# Mutating a minibinder against thiamine-phosphate synthase

The target is thiamine-phosphate synthase from a Chloroflexota bacterium.

Target sequence: MPGWDADRLRAALRVYLLADAGLVPPDRLPEIVSAALRGGVTAVQLRAKSATTLELLELARNLNAICREAGVPFIVNDRIDVALAAGADGAHVGHIGEEDLSPHDARRLLGSDAIVGVSVGTPQEAHMATSQSASYVSAGPMFATSTKANAGPAAGENLLRGVRAATGLPLVVIGGITPQRSAALFAAGADGVCVGAAIIRGPDPEAAARAFFELGGAGT

Starting binder: MSFFSRFFSEEVFDEQEKKIKEKYEELKNLPKEEKRKKFNEILDKIEEKYPDGFEYFESKSSAEYKLFILTLFNLMLLRIYLFRN

Backbone model:
Amino acid sequence: MPGWDADRLRAALRVYLLADAGLVPPDRLPEIVSAALRGGVTAVQLRAKSATTLELLELARNLNAICREAGVPFIVNDRIDVALAAGADGAHVGHIGEEDLSPHDARRLLGSDAIVGVSVGTPQEAHMATSQSASYVSAGPMFATSTKANAGPAAGENLLRGVRAATGLPLVVIGGITPQRSAALFAAGADGVCVGAAIIRGPDPEAAARAFFELGGAGT
Amino acid sequence: MSFFSRFFSEEVFDEQEKKIKEKYEELKNLPKEEKRKKFNEILDKIEEKYPDGFEYFESKSSAEYKLFILTLFNLMLLRIYLFRN
Repeated sequence: MPGWDADRLRAALRVYLLADAGLVPPDRLPEIVSAALRGGVTAVQLRAKSATTLELLELARNLNAICREAGVPFIVNDRIDVALAAGADGAHVGHIGEEDLSPHDARRLLGSDAIVGVSVGTPQEAHMATSQSASYVSAGPMFATSTKANAGPAAGENLLRGVRAATGLPLVVIGGITPQRSAALFAAGADGVCVGAAIIRGPDPEAAARAFFELGGAGT
Repeated sequence: MSFFSRFFSEEVFDEQEKKIKEKYEELKNLPKEEKRKKFNEILDKIEEKYPDGFEYFESKSSAEYKLFILTLFNLMLLRIYLFRN
């Protein structure tokens, strides 16, 4: 879509919702995403690893309509065919170098205006993503979900700083992020935070999203 | 009901899946590098036929758009068979 150049996309990734149908019933996602958008979510990715193509397409069309009315970009995980069929703004193609569809290949099929996102784990991979015409990169995890408390945030922050130095692309971070942790990530060079369970599984997705929007620093 | 099922009858979908399974059977025993080469050749053919990809189909109601979407569905299905088994 012509409306998502790098500057506009950088702003839109500020509070990037991962709407994961593996974490909540898929039939609840439209109302959950609507509530999260009211709270200040600025972009949405749909992930539904267990859905059939038809189930995924129907959900993607519904969420795309909701996101379009809210004026935010809608992204489909992995399935570029579904992204196009649903009229999404783009796709996220997984981890660069490890997935069977590269950012380069996705770009060839989606065209010059589509958003193509990719996950990176090293500064070298961030450089590769840039050369393969990705629209944005994601880096993570920022905070360990394991029981090893000391493995923690210094490793994630070092990855973030390394990726920031290696690419000028919009950069979103993911993994264990709370509203209270977000300000330091933005100060270290993140353009946005990607959040799933912390917003969609709680009793009040609107309030959870608002916490990320308001406590994440200079976002407005 | 769904956009995809209204576009393609169950018979068309089943026929396409059968065709892709036959293509997979031809390729399944190749080394991974050769599978990648064959997959990339298919990508090249798609780009030759649809050189601007999505931009070619700014009218979403055309028979060509429908065929392009089916072509991408078949490509993604083949990808899954070749690389995620």

All structures and outcomes here are computed predictions, not measurements.

## Round 1: p.Arg36Tyr/p.Phe73Leu

Binder Arg36 hydrogen-bonds to the backbone of target Asp100, and binder Phe73 rests on target Thr53. The double mutant should bind far less avidly than the starting design, which remains the incumbent (the best so far). No reliable complex emerges, and neither mutation can be blamed alone.

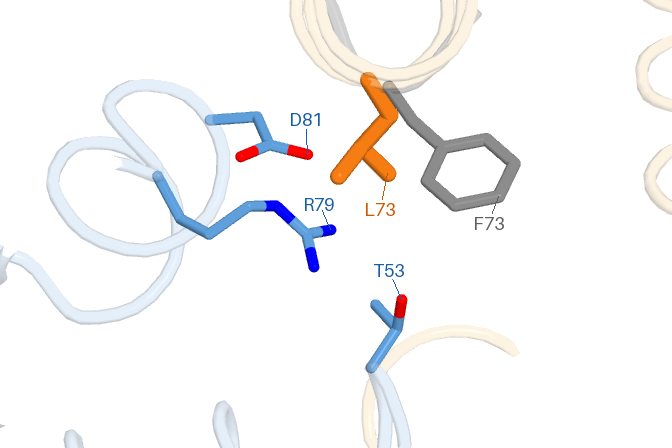
Mutation p.Phe73Leu near target Thr53, Arg79 and Asp81, with the old side chain gray, the new one orange and target residues blue. Only one of the repeated predictions is pictured each time, with dashes for its possible hydrogen bonds; the text goes by what most predictions agree on, which may be fewer bonds.

## Round 2: p.Ile69Trp

Binder Ile69, in helix 5, lies against target Leu84 and Ala85. Put simply, the mutant is predicted to stick about as before, so the incumbent stays. Tryptophan keeps target Ala85 and hydrogen-bonds to the Asp81 backbone, but losses elsewhere, including binder Asp44's salt bridge, may cancel that gain.

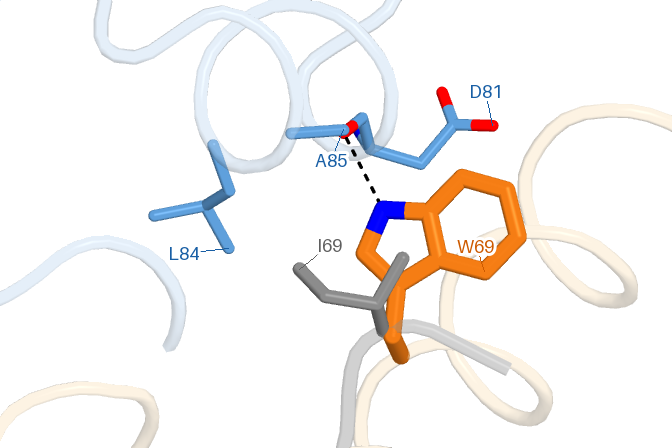
Mutation p.Ile69Trp beside target Asp81, Leu84 and Ala85.

## Round 3: p.Leu43Glu/p.Asp44Gln

In helix 3, binder Leu43 touches target Asp105, Arg108 and Leu109, while binder Asp44 pairs with that arginine. Upon mutation, the complex is predicted to form far less readily, with no dependable pose, and the pair is dropped. Placing a carboxylate beside target Asp105 and removing a salt bridge could both contribute.

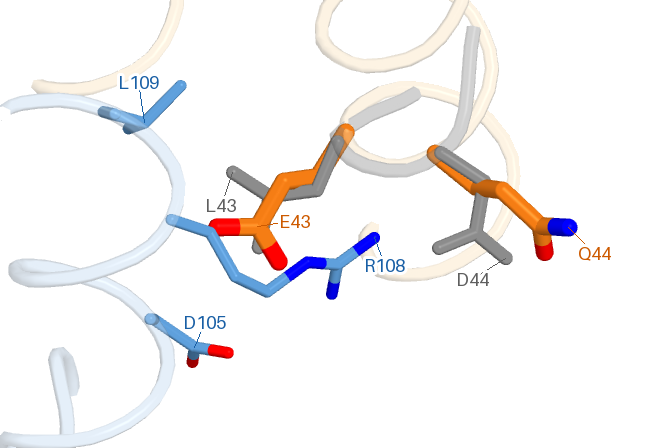
Mutations p.Leu43Glu/p.Asp44Gln laid onto the earlier pose, with target Asp105, Arg108 and Leu109.

## Round 4: p.Tyr65Leu/p.Arg79Glu

Binder Tyr65 hydrogen-bonds to target Leu84's backbone, and binder Arg79 forms salt bridges with target Asp78 and Asp100. What the pair does, basically, is reduce predicted binding, so it is discarded. Binder Leu65 finds no lasting partner, and Glu79 sits near target Asp100, which also loses binder Arg36. Charge repulsion is a likely contributor.

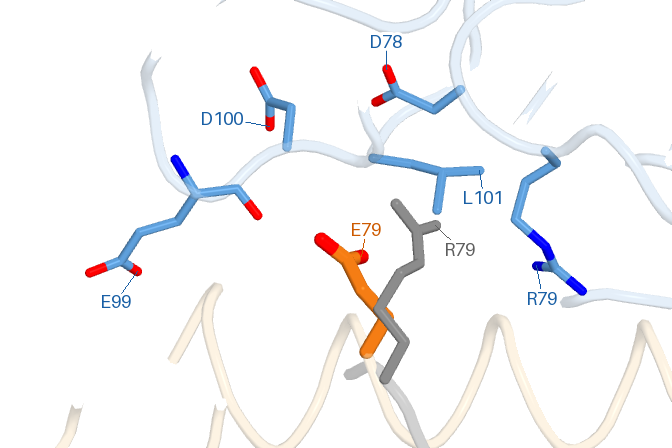
Mutation p.Arg79Glu with target Asp78, Glu99 and Asp100.

## Round 5: p.Leu72Phe

Binder Leu72 nestles against target Asp81 and Leu109. With phenylalanine, the binder is expected to bind far less avidly than the incumbent, so leucine stays. The model cannot place the mutant confidently; a rigid ring may be too bulky here.

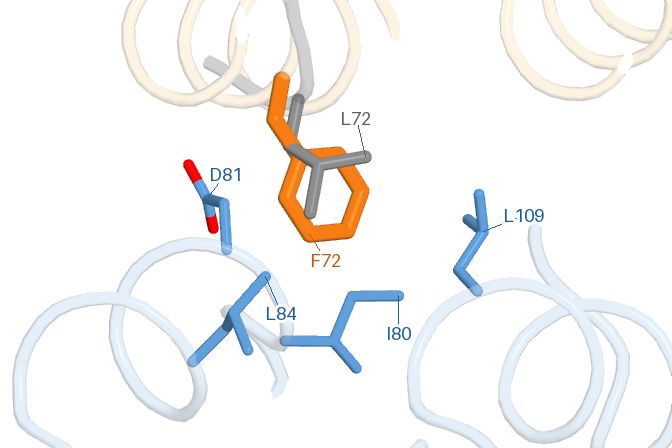
Mutation p.Leu72Phe among target Ile80, Asp81, Leu84 and Leu109.

## Round 6: p.Arg36Lys/p.Arg79Ile

Both binder arginines engage target Asp100, and the second also pairs with target Asp78. This mutant is predicted to stick far less tightly, has no settled pose and is rejected. Lysine keeps the charge with less reach, while isoleucine cannot form salt bridges, so either could be costly.

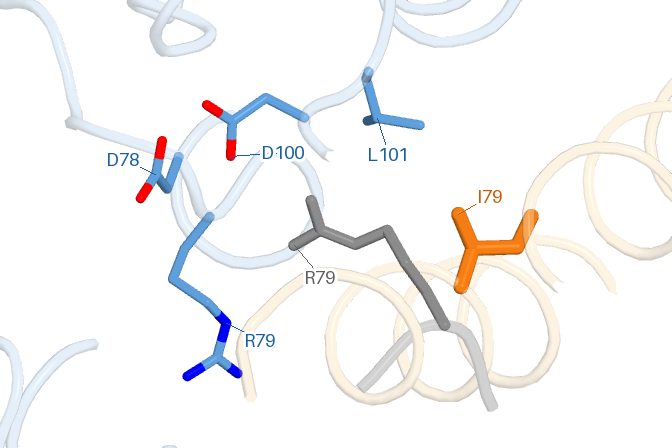
Mutation p.Arg79Ile with target Asp78, Asp100 and Leu101.

## Round 7: p.Arg36Leu

Binder Arg36, the hydrogen-bond donor to target Asp100's backbone, now changes alone. The modelled complex forms far less readily, with no trustworthy geometry, and the incumbent stands. Leucine's side chain cannot donate that bond, which probably matters.

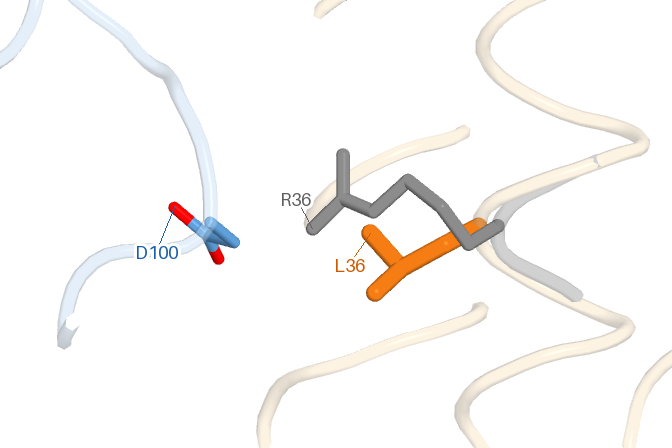
Mutation p.Arg36Leu laid onto the earlier pose, with target Asp100.

## Round 8: p.Arg36Asn

The same binder arginine, reaching to target Asp100, becomes a short amide. This sharply reduces predicted binding and leaves the pose uncertain, so arginine stays. Polarity alone seems insufficient: both asparagine and leucine lack arginine's length and charge.

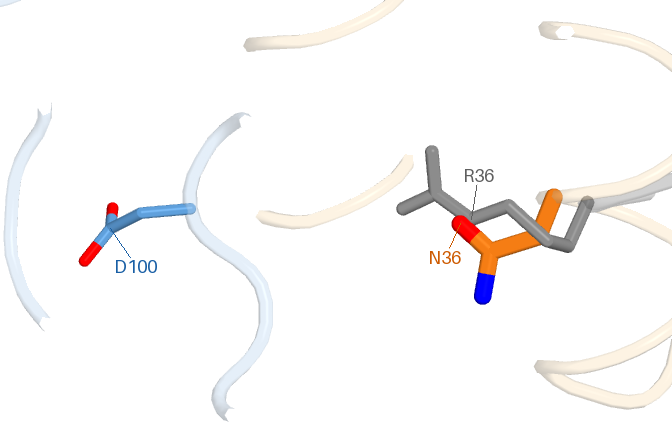
Mutation p.Arg36Asn with target Asp100.

## Round 9: p.Leu72Trp

Binder Leu72, against target Asp81 and Leu109, becomes tryptophan. The mutant is expected to bind far less avidly and is set aside. No convincing pose appears, as with phenylalanine, suggesting that this site lacks room for aromatic rings.

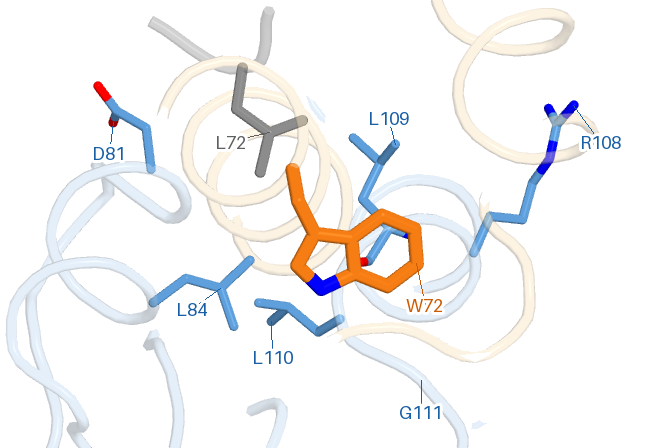
Mutation p.Leu72Trp laid onto the earlier pose, with target Asp81, Leu84, Arg108 and Leu109.

## Round 10: p.Phe54Lys/p.Tyr65Phe

Binder Phe54 leans on target Leu84, whose backbone accepts a hydrogen bond from binder Tyr65. Put simply, the pair is predicted to make the binder stick more tightly, giving a new incumbent.

Binder Lys54 still touches target Leu84, while Phe65, lacking the hydroxyl, only grazes it. Elsewhere, binder Phe39 meets target Leu101, and binder Arg84 loses its salt bridge to target Glu99. The added packing may help, but neither mutation can be credited alone.

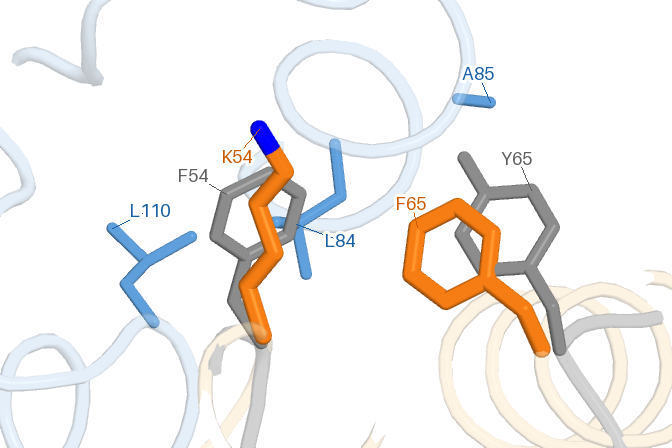
Mutations p.Phe54Lys/p.Tyr65Phe with target Leu84, Ala85 and Leu110.

## Round 11: p.Lys60Met/p.Leu67Asp

Neither binder Lys60, in a loop, nor Leu67, in helix 5, consistently touches the target. Upon mutation, the complex is predicted to form more readily, and both changes are carried forward.

The new residues also lack steady contacts, yet binder Ser2 and the Phe3 backbone gain hydrogen bonds to target Glu58, while helix 5 loses some packing. The effect seems indirect, perhaps a shift in how the binder sits.

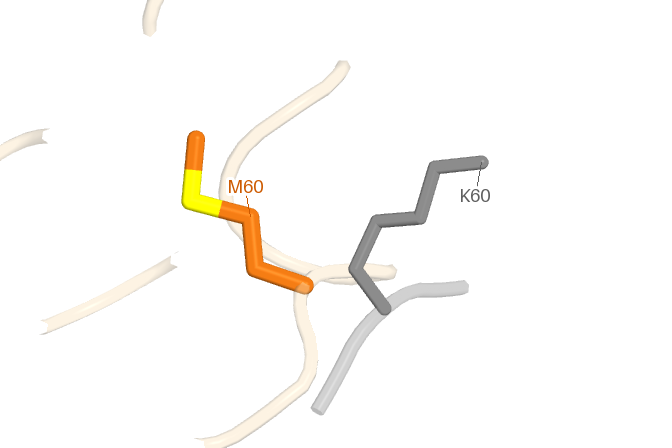
Mutation p.Lys60Met, with the old binder laid onto the new pose and no target residue close enough to draw.

## Round 12: p.Phe4Met/p.Lys54Glu

Binder Phe4 contacts target Leu57, Glu58, Arg61 and Ala85, and binder Lys54 touches target Leu84. What these mutations do is greatly reduce predicted binding, so neither is kept. Methionine retains only target Ala85, and the glutamate lands near target Asp113. Lost aromatic packing and charge repulsion are both plausible causes.

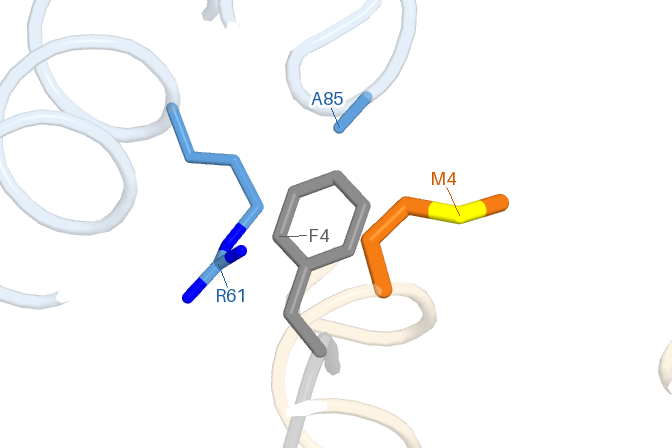
Mutation p.Phe4Met with target Arg61 and Ala85, the old binder laid onto the new pose.

## Round 13: p.Val12Leu

Binder Val12, in helix 2, has no regular partner on the target. The leucine version is expected to bind more avidly and becomes the incumbent. Leu12 has no such partner either, but binder Phe8 now reaches target Leu57. The larger side chain may help position this stretch of the binder.

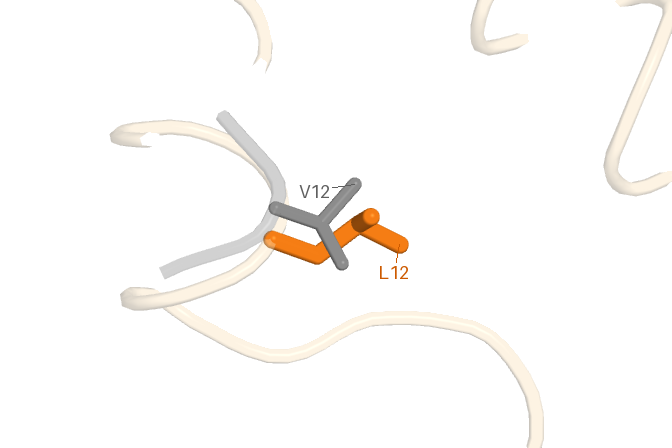
Mutation p.Val12Leu, with no target residue near enough to show.

## Round 14: p.Glu47Gln

Binder Glu47 lies along target Arg108 and forms a salt bridge with it. The mutant is predicted to stick about as tightly, so the incumbent remains. Glutamine keeps the packing and hydrogen-bonds to that arginine's backbone, possibly offsetting the lost charge pair.

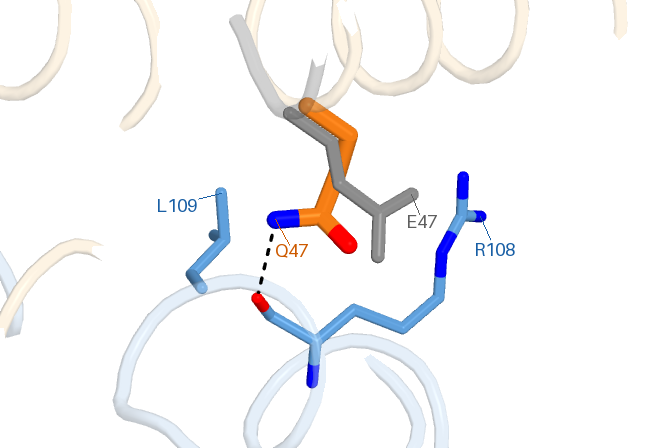
Mutation p.Glu47Gln with target Arg108 and Leu109.

## Round 15: p.Phe4Glu/p.Phe39Val

Binder Phe4 sits among target Leu57, Glu58, Arg61 and Ala85, while binder Phe39 covers target Leu101. With both replaced, the modelled complex forms less readily, and the variant is dropped. Glutamate holds no steady contact, and valine only brushes target Leu101. Losing either ring's broad hydrophobic surface could explain this.

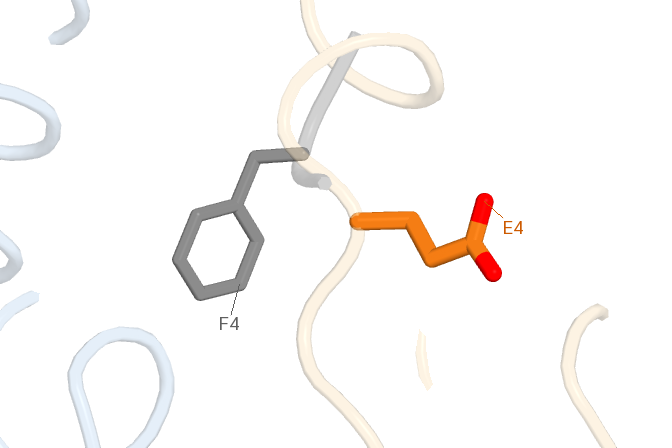
Mutation p.Phe4Glu, with the old binder laid onto the new pose and no target residue within drawing range.

## Round 16: p.Leu43His/p.Leu75Ser

Both binder leucines touch target Leu109, and the first also meets target Asp105 and Arg108. Basically, the pair cuts predicted binding severely and is rejected. No reliable pose results; more polar side chains presumably make poor cover for target Leu109.

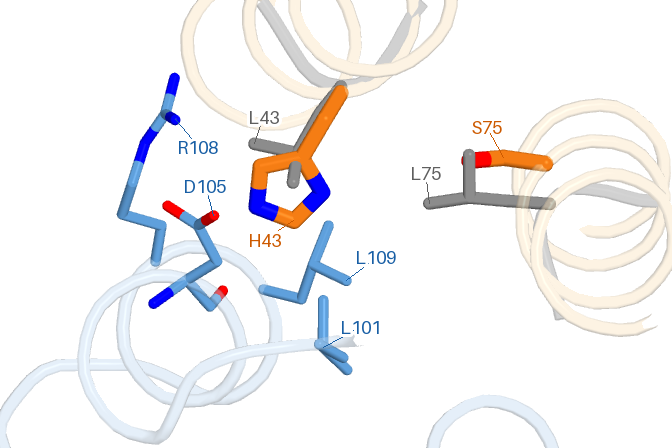
Mutations p.Leu43His/p.Leu75Ser laid onto the earlier pose, with target Leu101, Asp105, Arg108 and Leu109.

## Round 17: p.Glu10Asp

Binder Glu10 hydrogen-bonds to target Thr52 and touches target Leu54, close to the target's like-charged Glu55. The mutant is expected to bind about as avidly as the incumbent, which stays. The shorter aspartate only skims target Thr52 and Leu54, so those contacts may be minor, or reduced repulsion may compensate.

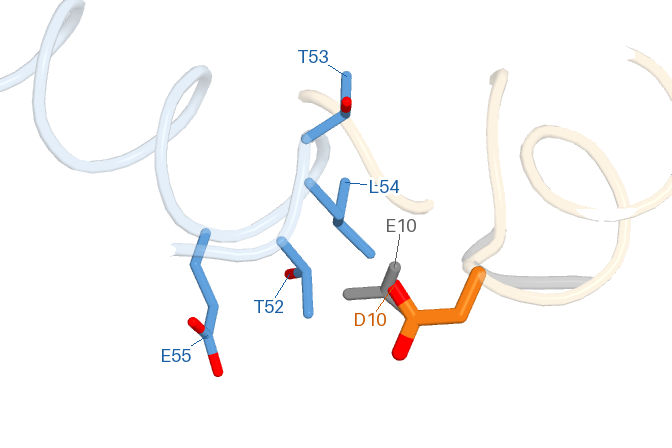
Mutation p.Glu10Asp with target Thr52, Thr53, Leu54 and Glu55.

## Round 18: p.Leu43Ile/p.Arg79Pro

Binder Leu43 spans target Asp105, Arg108 and Leu109, and binder Arg79 bridges target Asp78 and Asp100. Put simply, this variant is predicted to stick less tightly, and it is not kept. Isoleucine reaches only target Asp105, while proline touches target Asp100 without any salt bridge. Both losses probably hurt, and proline may also strain helix 5.

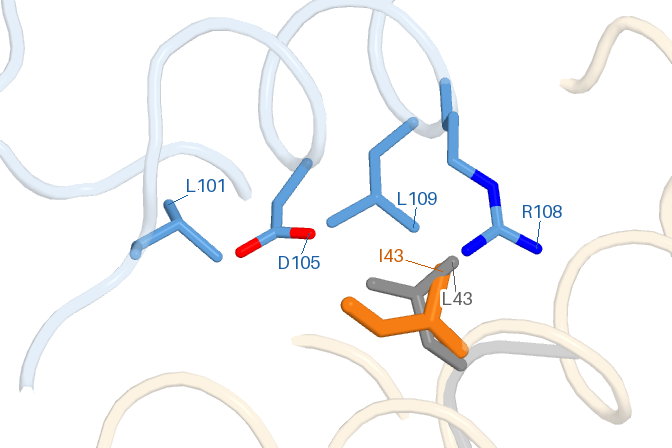
Mutation p.Leu43Ile with target Leu101, Asp105, Arg108 and Leu109.

## The overall best design

The round 13 design, carrying p.Val12Leu/p.Phe54Lys/p.Lys60Met/p.Tyr65Phe/p.Leu67Asp, has a confidently modelled interface and is predicted to bind far better than the start.

Final binder: MSFFSRFFSEELFDEQEKKIKEKYEELKNLPKEEKRKKFNEILDKIEEKYPDGKEYFESMSSAEFKDFILTLFNLMLLRIYLFRN

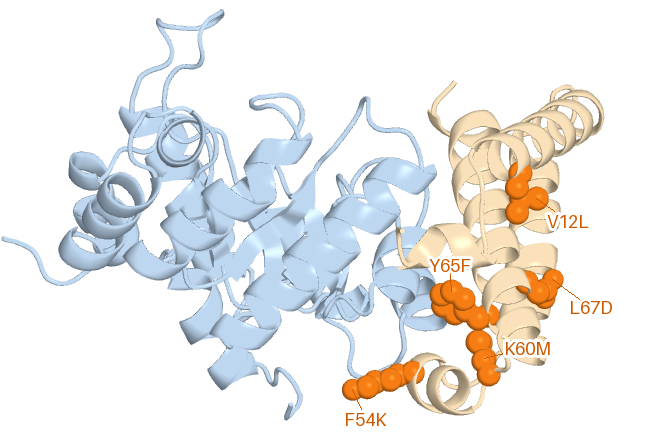
The final complex, with the target pale blue, the binder pale orange and side chains that differ from the start as orange spheres.

## What this target wants

The predictions favor long, positive side chains facing the target's acidic loops at Asp78 and Asp100. Binder Arg36 has the clearest support. Binder Arg79 also looks important, although it changes only alongside other mutations, and binder Arg84 makes similar salt bridges but is untested.

They also favor hydrophobic residues of fitting size: binder Leu72 against target Asp81 and Leu84 and, on evidence from paired mutations, binder Leu43 and Leu75 over target Leu109, binder Phe4 near target Leu57, and binder Phe39 on target Leu101. Binder positions 10, 47 and 69 tolerate the substitutions tried. The predicted gains come from the edge of the interface or from residues without direct contact.

The models disfavor aromatic rings at binder position 72 and shorter, neutral residues at 36. Less certainly, they also disfavor polar replacements for the packing residues and new carboxylates near target Asp100, Asp105 or Asp113.